# Substitutions in a minibinder against phosphoribosyl-AMP cyclohydrolase

Target, phosphoribosyl-AMP cyclohydrolase: MISVDFSKGLVPTIILDDQNGDVLMLAYMNEESYQKTLETGYTWFFSRSRNELWNKGATSGHTQKVKQIWTDCDNDTLLIRVTQIGPACHTGKKSCFFNLIKEDF

Starting binder: MKELLKKILEMQKKRLERLKAYVEEQEKKDPNSEETKRLKAYYQEDKDNIEDAEIDLEEYMARQ

Structure prediction before any mutation:
Amino acid sequence: MISVDFSKGLVPTIILDDQNGDVLMLAYMNEESYQKTLETGYTWFFSRSRNELWNKGATSGHTQKVKQIWTDCDNDTLLIRVTQIGPACHTGKKSCFFNLIKEDF
Amino acid sequence: MKELLKKILEMQKKRLERLKAYVEEQEKKDPNSEETKRLKAYYQEDKDNIEDAEIDLEEYMARQ
């Protein structure tokens, strides 16, 4: 079983938009925020300056719903594909597509 | 990996600059509205994350 290595410090976490492949952000996780991400299905990070967990978009509504989680060959970085969810006015007419008919052949 | 993480952080900084300009424009229109307060808080959240991410990137690279 592949596991993420938090023993050396915070793990860089790259967030991709699952719909278009854009890189959305870089943030960092500790083991607790990683477990919270797995449990909730939304991204949680660790804030060094506040010494606390942080749920992206909890205040604004622009949350990041997890689709896939990947780690690198050293298990010390994360790549997470998300669907970004937010108030209609921020996303315009964009919405999460949950009814994908077919992709990749 | 080092170069990719640096590029992503630079992209985030550029997006933060554009968000700052948008917040300043909204503040000129209506400096005391709840909308302006929320937009300032949204900006501060991103700014705080970017500041943390710079330090965290240095630590990650130092332990490689």

Every structure and binding outcome described here came from computation, not from experiment.

## The C-terminal half of helix 2

After R63->Q in the first trial, the binder was predicted to bind more loosely than its parent, the starting design. Near the end of helix 2, R63 had hydrogen-bonded to the backbone of target K8 and L10 and rested against K8 and G9. The shorter glutamine reached only K8, and binder Y60 lost its hold on target D76. Arginine's reach probably suited this loop, and it was retained.

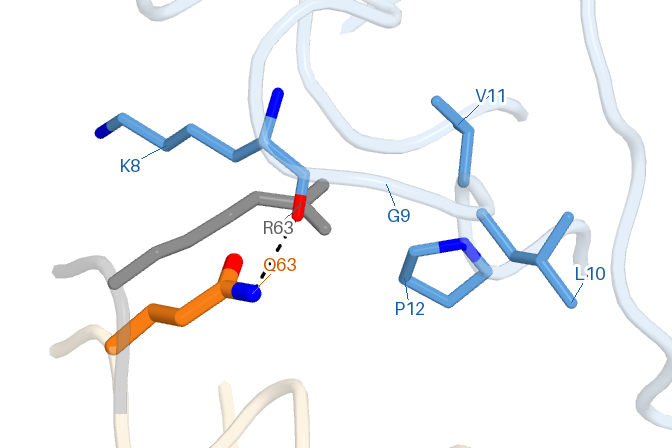
R63->Q beside target K8, G9 and L10, with the old side chain in gray, the new one in orange and target residues in blue. Throughout, dashed lines are the polar contacts of just the one model drawn; the text counts only contacts that most of the models share.

With D56->Y introduced, predicted affinity fell. The aspartate had lain against target Y28 and formed a salt bridge with target R48. Tyrosine touched both, along with target L10, and hydrogen-bonded to the R48 backbone. These additions apparently could not repay the missing charge pair and the hydrogen bonds lost by binder L57 and Y60.

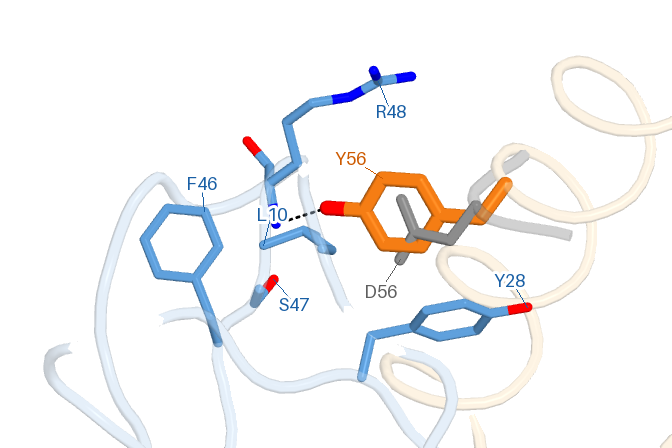
D56->Y among target L10, Y28 and R48.

The D52->E mutant showed diminished binding in the model. Glutamate kept the charge and the hydrogen bonds to target S47 and S49, but its backbone partner changed from S49 to R48. Binder E45 and Y60 also lost contacts, suggesting that even one extra methylene group could disturb the fit along the helix.

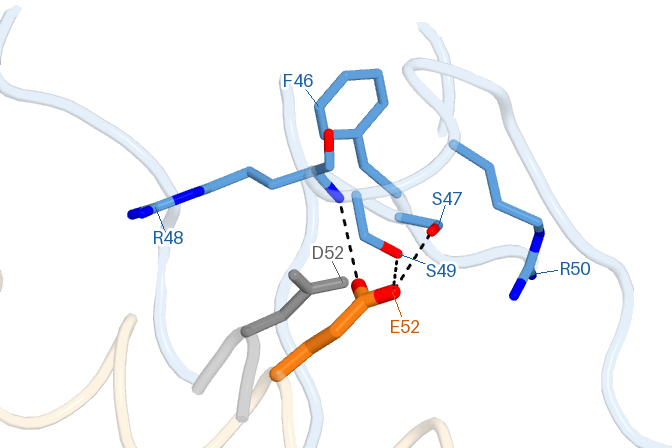
D52->E next to target S47, R48 and S49.

## Both helices and the target strand from L24 to Y28

After M11->L, A53->M and E59->A, the binder was expected to bind far more loosely. In the parent, M11 on helix 1 had touched target V23, A53 had touched target Y28, and E59 had paired with target R48. The variant could not be placed reliably on the target, so there were no new contacts to interpret and no single substitution to blame.

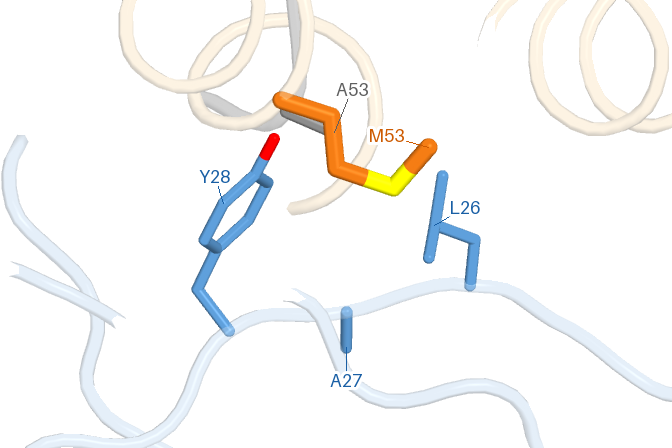
A53->M beside target L26, A27 and Y28.

With Q12->F, L57->F and E59->S introduced, computed affinity fell steeply. Binder Q12 had lain against target M25 and L26, bonding to the L26 backbone, while the backbone of binder L57 had bonded to target Y28. Again no dependable binding arrangement emerged. This trial and the previous one both removed the E59 charge and added bulk, but neither separated those possible causes.

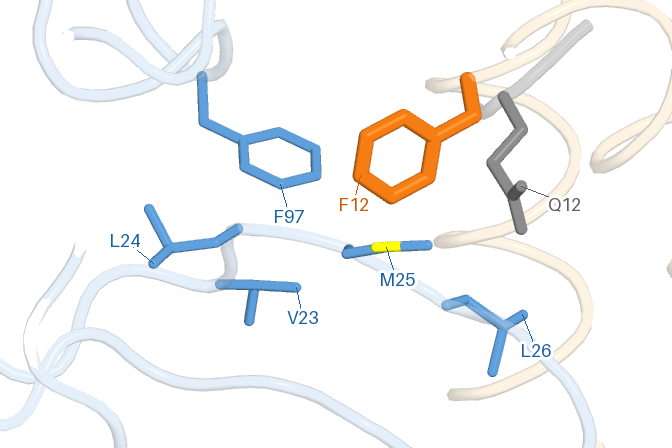
Q12->F near target L24, M25 and L26.

## The middle of helix 2

In the D48->W mutant, predicted binding was preserved. Tryptophan gave up a salt bridge with target R50 and lay against that arginine instead. Aromatic rings pair well with arginine, so one interaction may have compensated for the other. With no clear gain, the parent stayed.

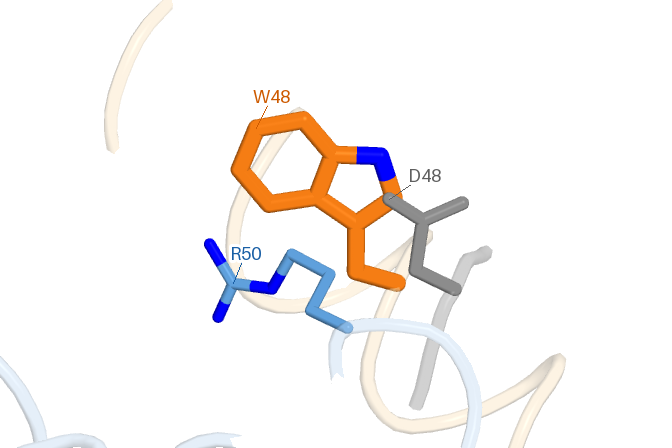
D48->W with target R50.

After A53->D, the binder was predicted to bind much as before. Aspartate touched target Y28 as alanine had. Elsewhere, binder D52 gained contact with target R48, while binder M11 and E45 lost contacts, including the E45 salt bridge to target K56. The charge seemed tolerated, but it was not carried forward.

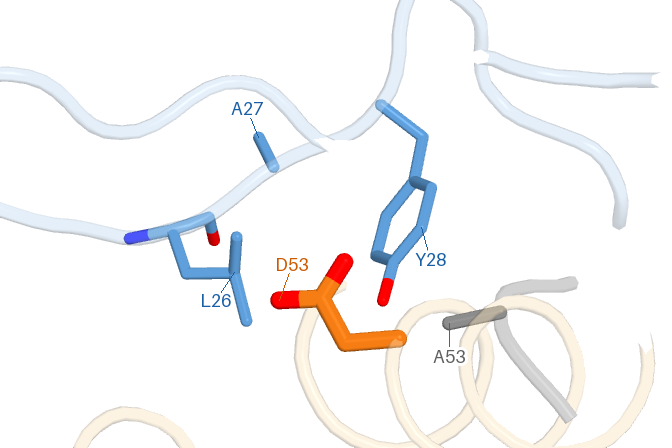
A53->D alongside target L26, A27 and Y28.

With I55->Q introduced, modelled affinity rose, and the variant became the parent. Both side chains leaned on target R48, but the surroundings changed. Binder D52 now touched R48 and bonded to its backbone, and binder N49 met target A27, although some contacts with target W54 and Y28 disappeared. A flexible polar side chain may have suited this charged loop better than branched isoleucine.

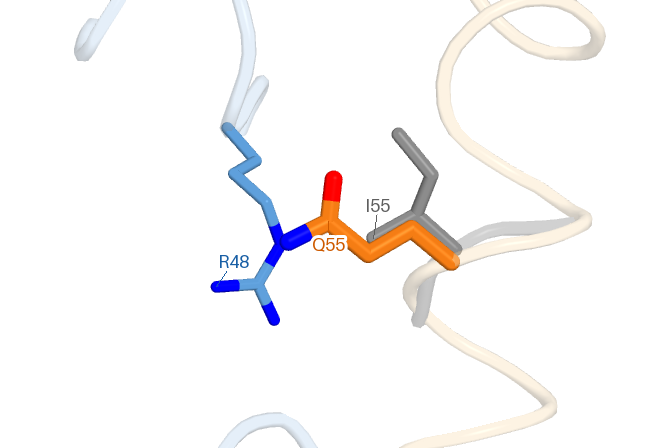
I55->Q with target R48.

The R18->V, A41->G and D48->H mutant had greatly diminished predicted binding, and the binder shifted on the target. R18 had only grazed target F97, whereas valine met F98. Glycine lost alanine's contacts with target T59 and S60, and histidine replaced the salt bridge to target R50 with hydrogen bonds to S49 and R50. Glycine may also have destabilized helix 2, though its effect was not isolated.

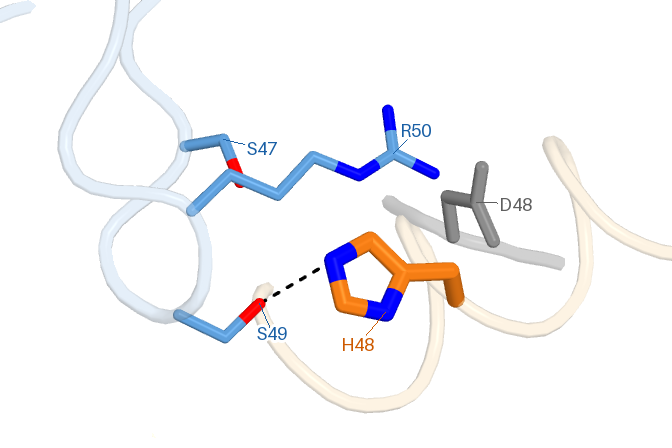
D48->H near target S47, S49 and R50.

After E45->F, D52->E and L57->K, the binder was expected to bind more loosely. Phenylalanine lay against target W54 but surrendered glutamate's salt bridge to target K56 and hydrogen bonds to the G57 backbone and S60. Binder E52 kept the hydrogen bonds of D52, and the backbone of K57 bonded to target Y28, which leucine had only brushed. The lost polar network was a plausible cost, as was D52->E, already unfavorable alone.

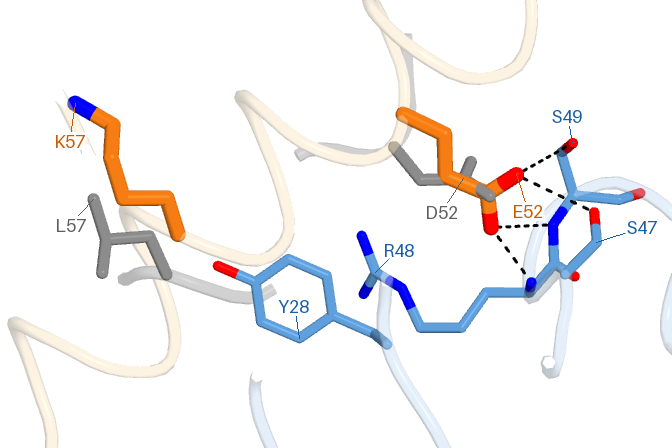
D52->E and L57->K with target Y28, S47, R48 and S49.

## Along the length of helix 2

With E35->Y, D46->E and A53->S introduced, predicted affinity rose, and all three passed into the new parent. Early in helix 2, tyrosine reached target K94, where glutamate had lacked a stable partner. Binder E46 maintained the salt bridge to target K56, and S53 only skimmed target L26 and Y28. The added aromatic contact might explain the gain, but the trial supported only the combination.

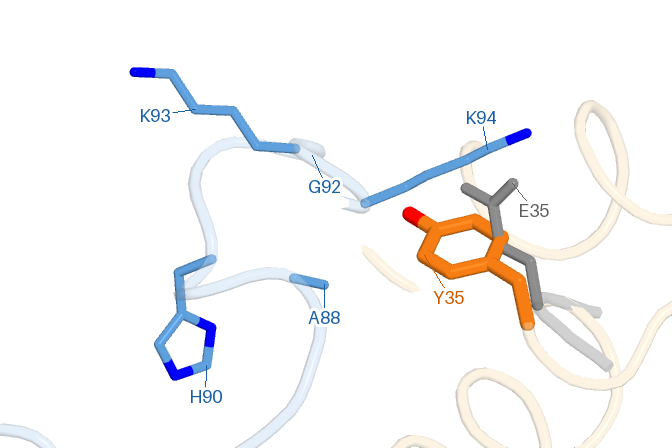
E35->Y near target H90, K93 and K94.

The Y60->W mutant showed essentially preserved binding in the model and was not adopted. Tyrosine had touched target P12, D76 and T77 and hydrogen-bonded to D76, whereas tryptophan kept only P12. An aromatic ring against that proline was perhaps what mattered most here.

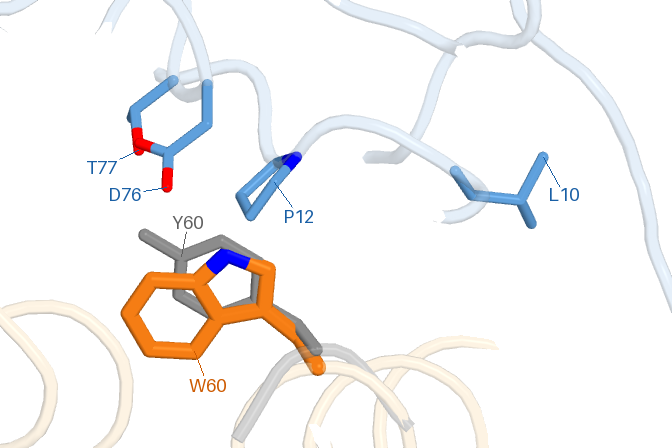
Y60->W among target P12, D76 and T77.

## Helix 1 together with helix 2

After K2->A, Q12->M and Y42->L, the binder was predicted to bind tighter, and it became the parent. Position 2 had no lasting target contact in either form, and leucine took over tyrosine's contact with target H62. Methionine stayed against target M25 and L26 without glutamine's hydrogen bond, while binder E45 settled against target W54 and K56 but lost its bond to S60. A nonpolar residue at position 12 plausibly matched the hydrophobic strand, although it was never tested alone.

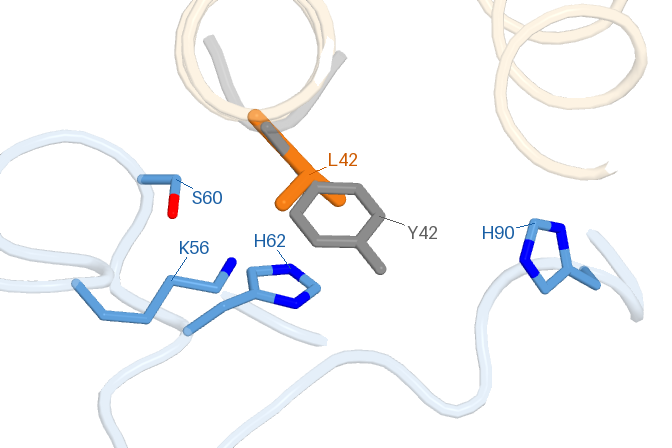
Y42->L near target K56, S60 and H62.

With R15->L, E34->Y and D56->W introduced, computed affinity fell sharply. Leucine lost arginine's hydrogen bond to the backbone of target L24, and position 34 made no consistent contact before or after. Tryptophan abandoned the salt bridge to target R48, lying against target P12 and Y28 and bonding to the L10 backbone. Binder Y60 also lost its contacts, leaving several possible causes.

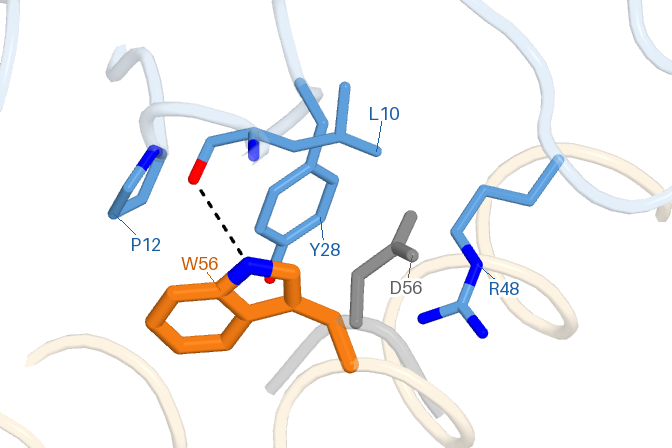
D56->W among target L10, P12, Y28 and R48.

In the E10->A mutant, predicted binding was preserved, and the parent was retained. Neither side chain at this helix 1 position engaged the target consistently, which probably explained the indifference.

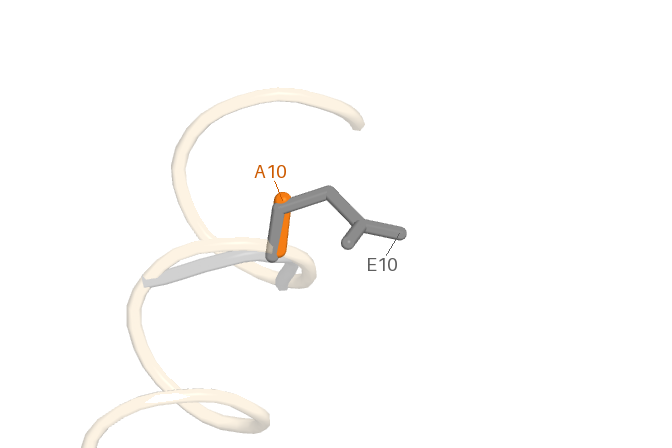
E10->A, with no target residue near enough to be drawn.

## Helix 2 beside target P12 and Y28

After Y60->W was made in the current parent, the binder was again expected to bind as before. Here tyrosine had hydrogen-bonded to target T77, and tryptophan dropped that bond while staying against target P12. The hydroxyl once more seemed dispensable, but the larger ring offered no clear advantage, so Y60 remained.

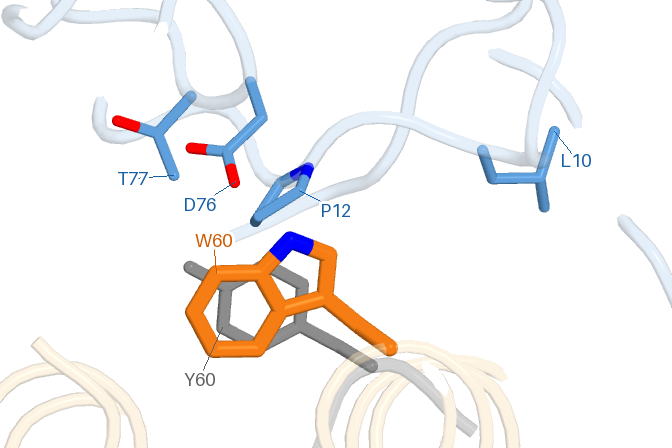
Y60->W beside target L10, P12, D76 and T77.

With D56->W introduced alone, predicted affinity fell far below the parent's. The salt bridge to target R48 again gave way to contacts with target L10 and P12, alongside Y28. Binder Y60 lost target P12 and T77, and binder R63 lost its bond to the target K8 backbone, suggesting that the bulky ring displaced its neighbors. This substitution could have accounted for the earlier triple mutant's decline, leaving the cost of R15->L unknown.

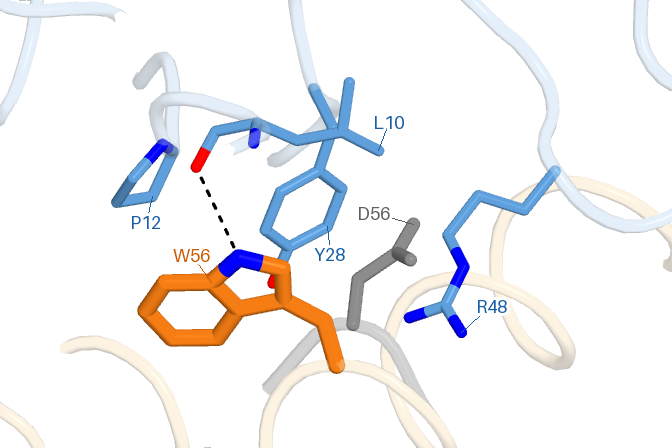
D56->W with target L10, P12, Y28 and R48.

## The whole interface

The best design carried K2->A, Q12->M, E35->Y, Y42->L, D46->E, A53->S and I55->Q. Its interface was modelled with confidence, and it was predicted to bind far better than the starting binder.

Final sequence: MAELLKKILEMMKKRLERLKAYVEEQEKKDPNSEYTKRLKALYQEEKDNIEDSEQDLEEYMARQ

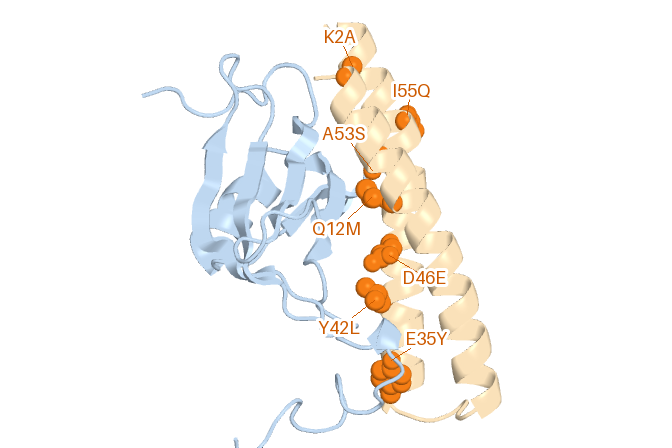
The final complex, with the target in pale blue, the binder in pale orange and side chains that differ from the start as orange spheres.

On helix 1, the predictions favored a nonpolar face, with binder L5, I8 and M12 covering target P12, I14, V23, M25 and L26. Binder R15 and, on helix 2, N49 bordered this patch with hydrogen bonds to the target backbone. Binder Y35, now against target F97, and L42, against target H62, extended the interface, though like M12 they were favored only in combinations.

Much of helix 2 did best with polar and acidic side chains. The predictions favored aspartate at binder position 52 for target S47 and S49, and glutamine at 55 and aspartate at 56 for target R48. Binder E45 and E59 paired with target K56 and R48, respectively, and every variant lacking either fared worse, although each carried other substitutions. At the helix end, position 60 accepted either aromatic residue tried against target P12, and arginine was preferred to glutamine at 63.

Above all, the predictions argued against large aromatic residues at binder position 56, and they also disfavored lengthening D52. Glycine at 41 and added bulk at 12, 53 or 57 were suspect only as parts of combinations. Salt bridges were not equally replaceable: tryptophan was tolerated at position 48, yet at 56 it greatly weakened predicted binding despite making new contacts of its own.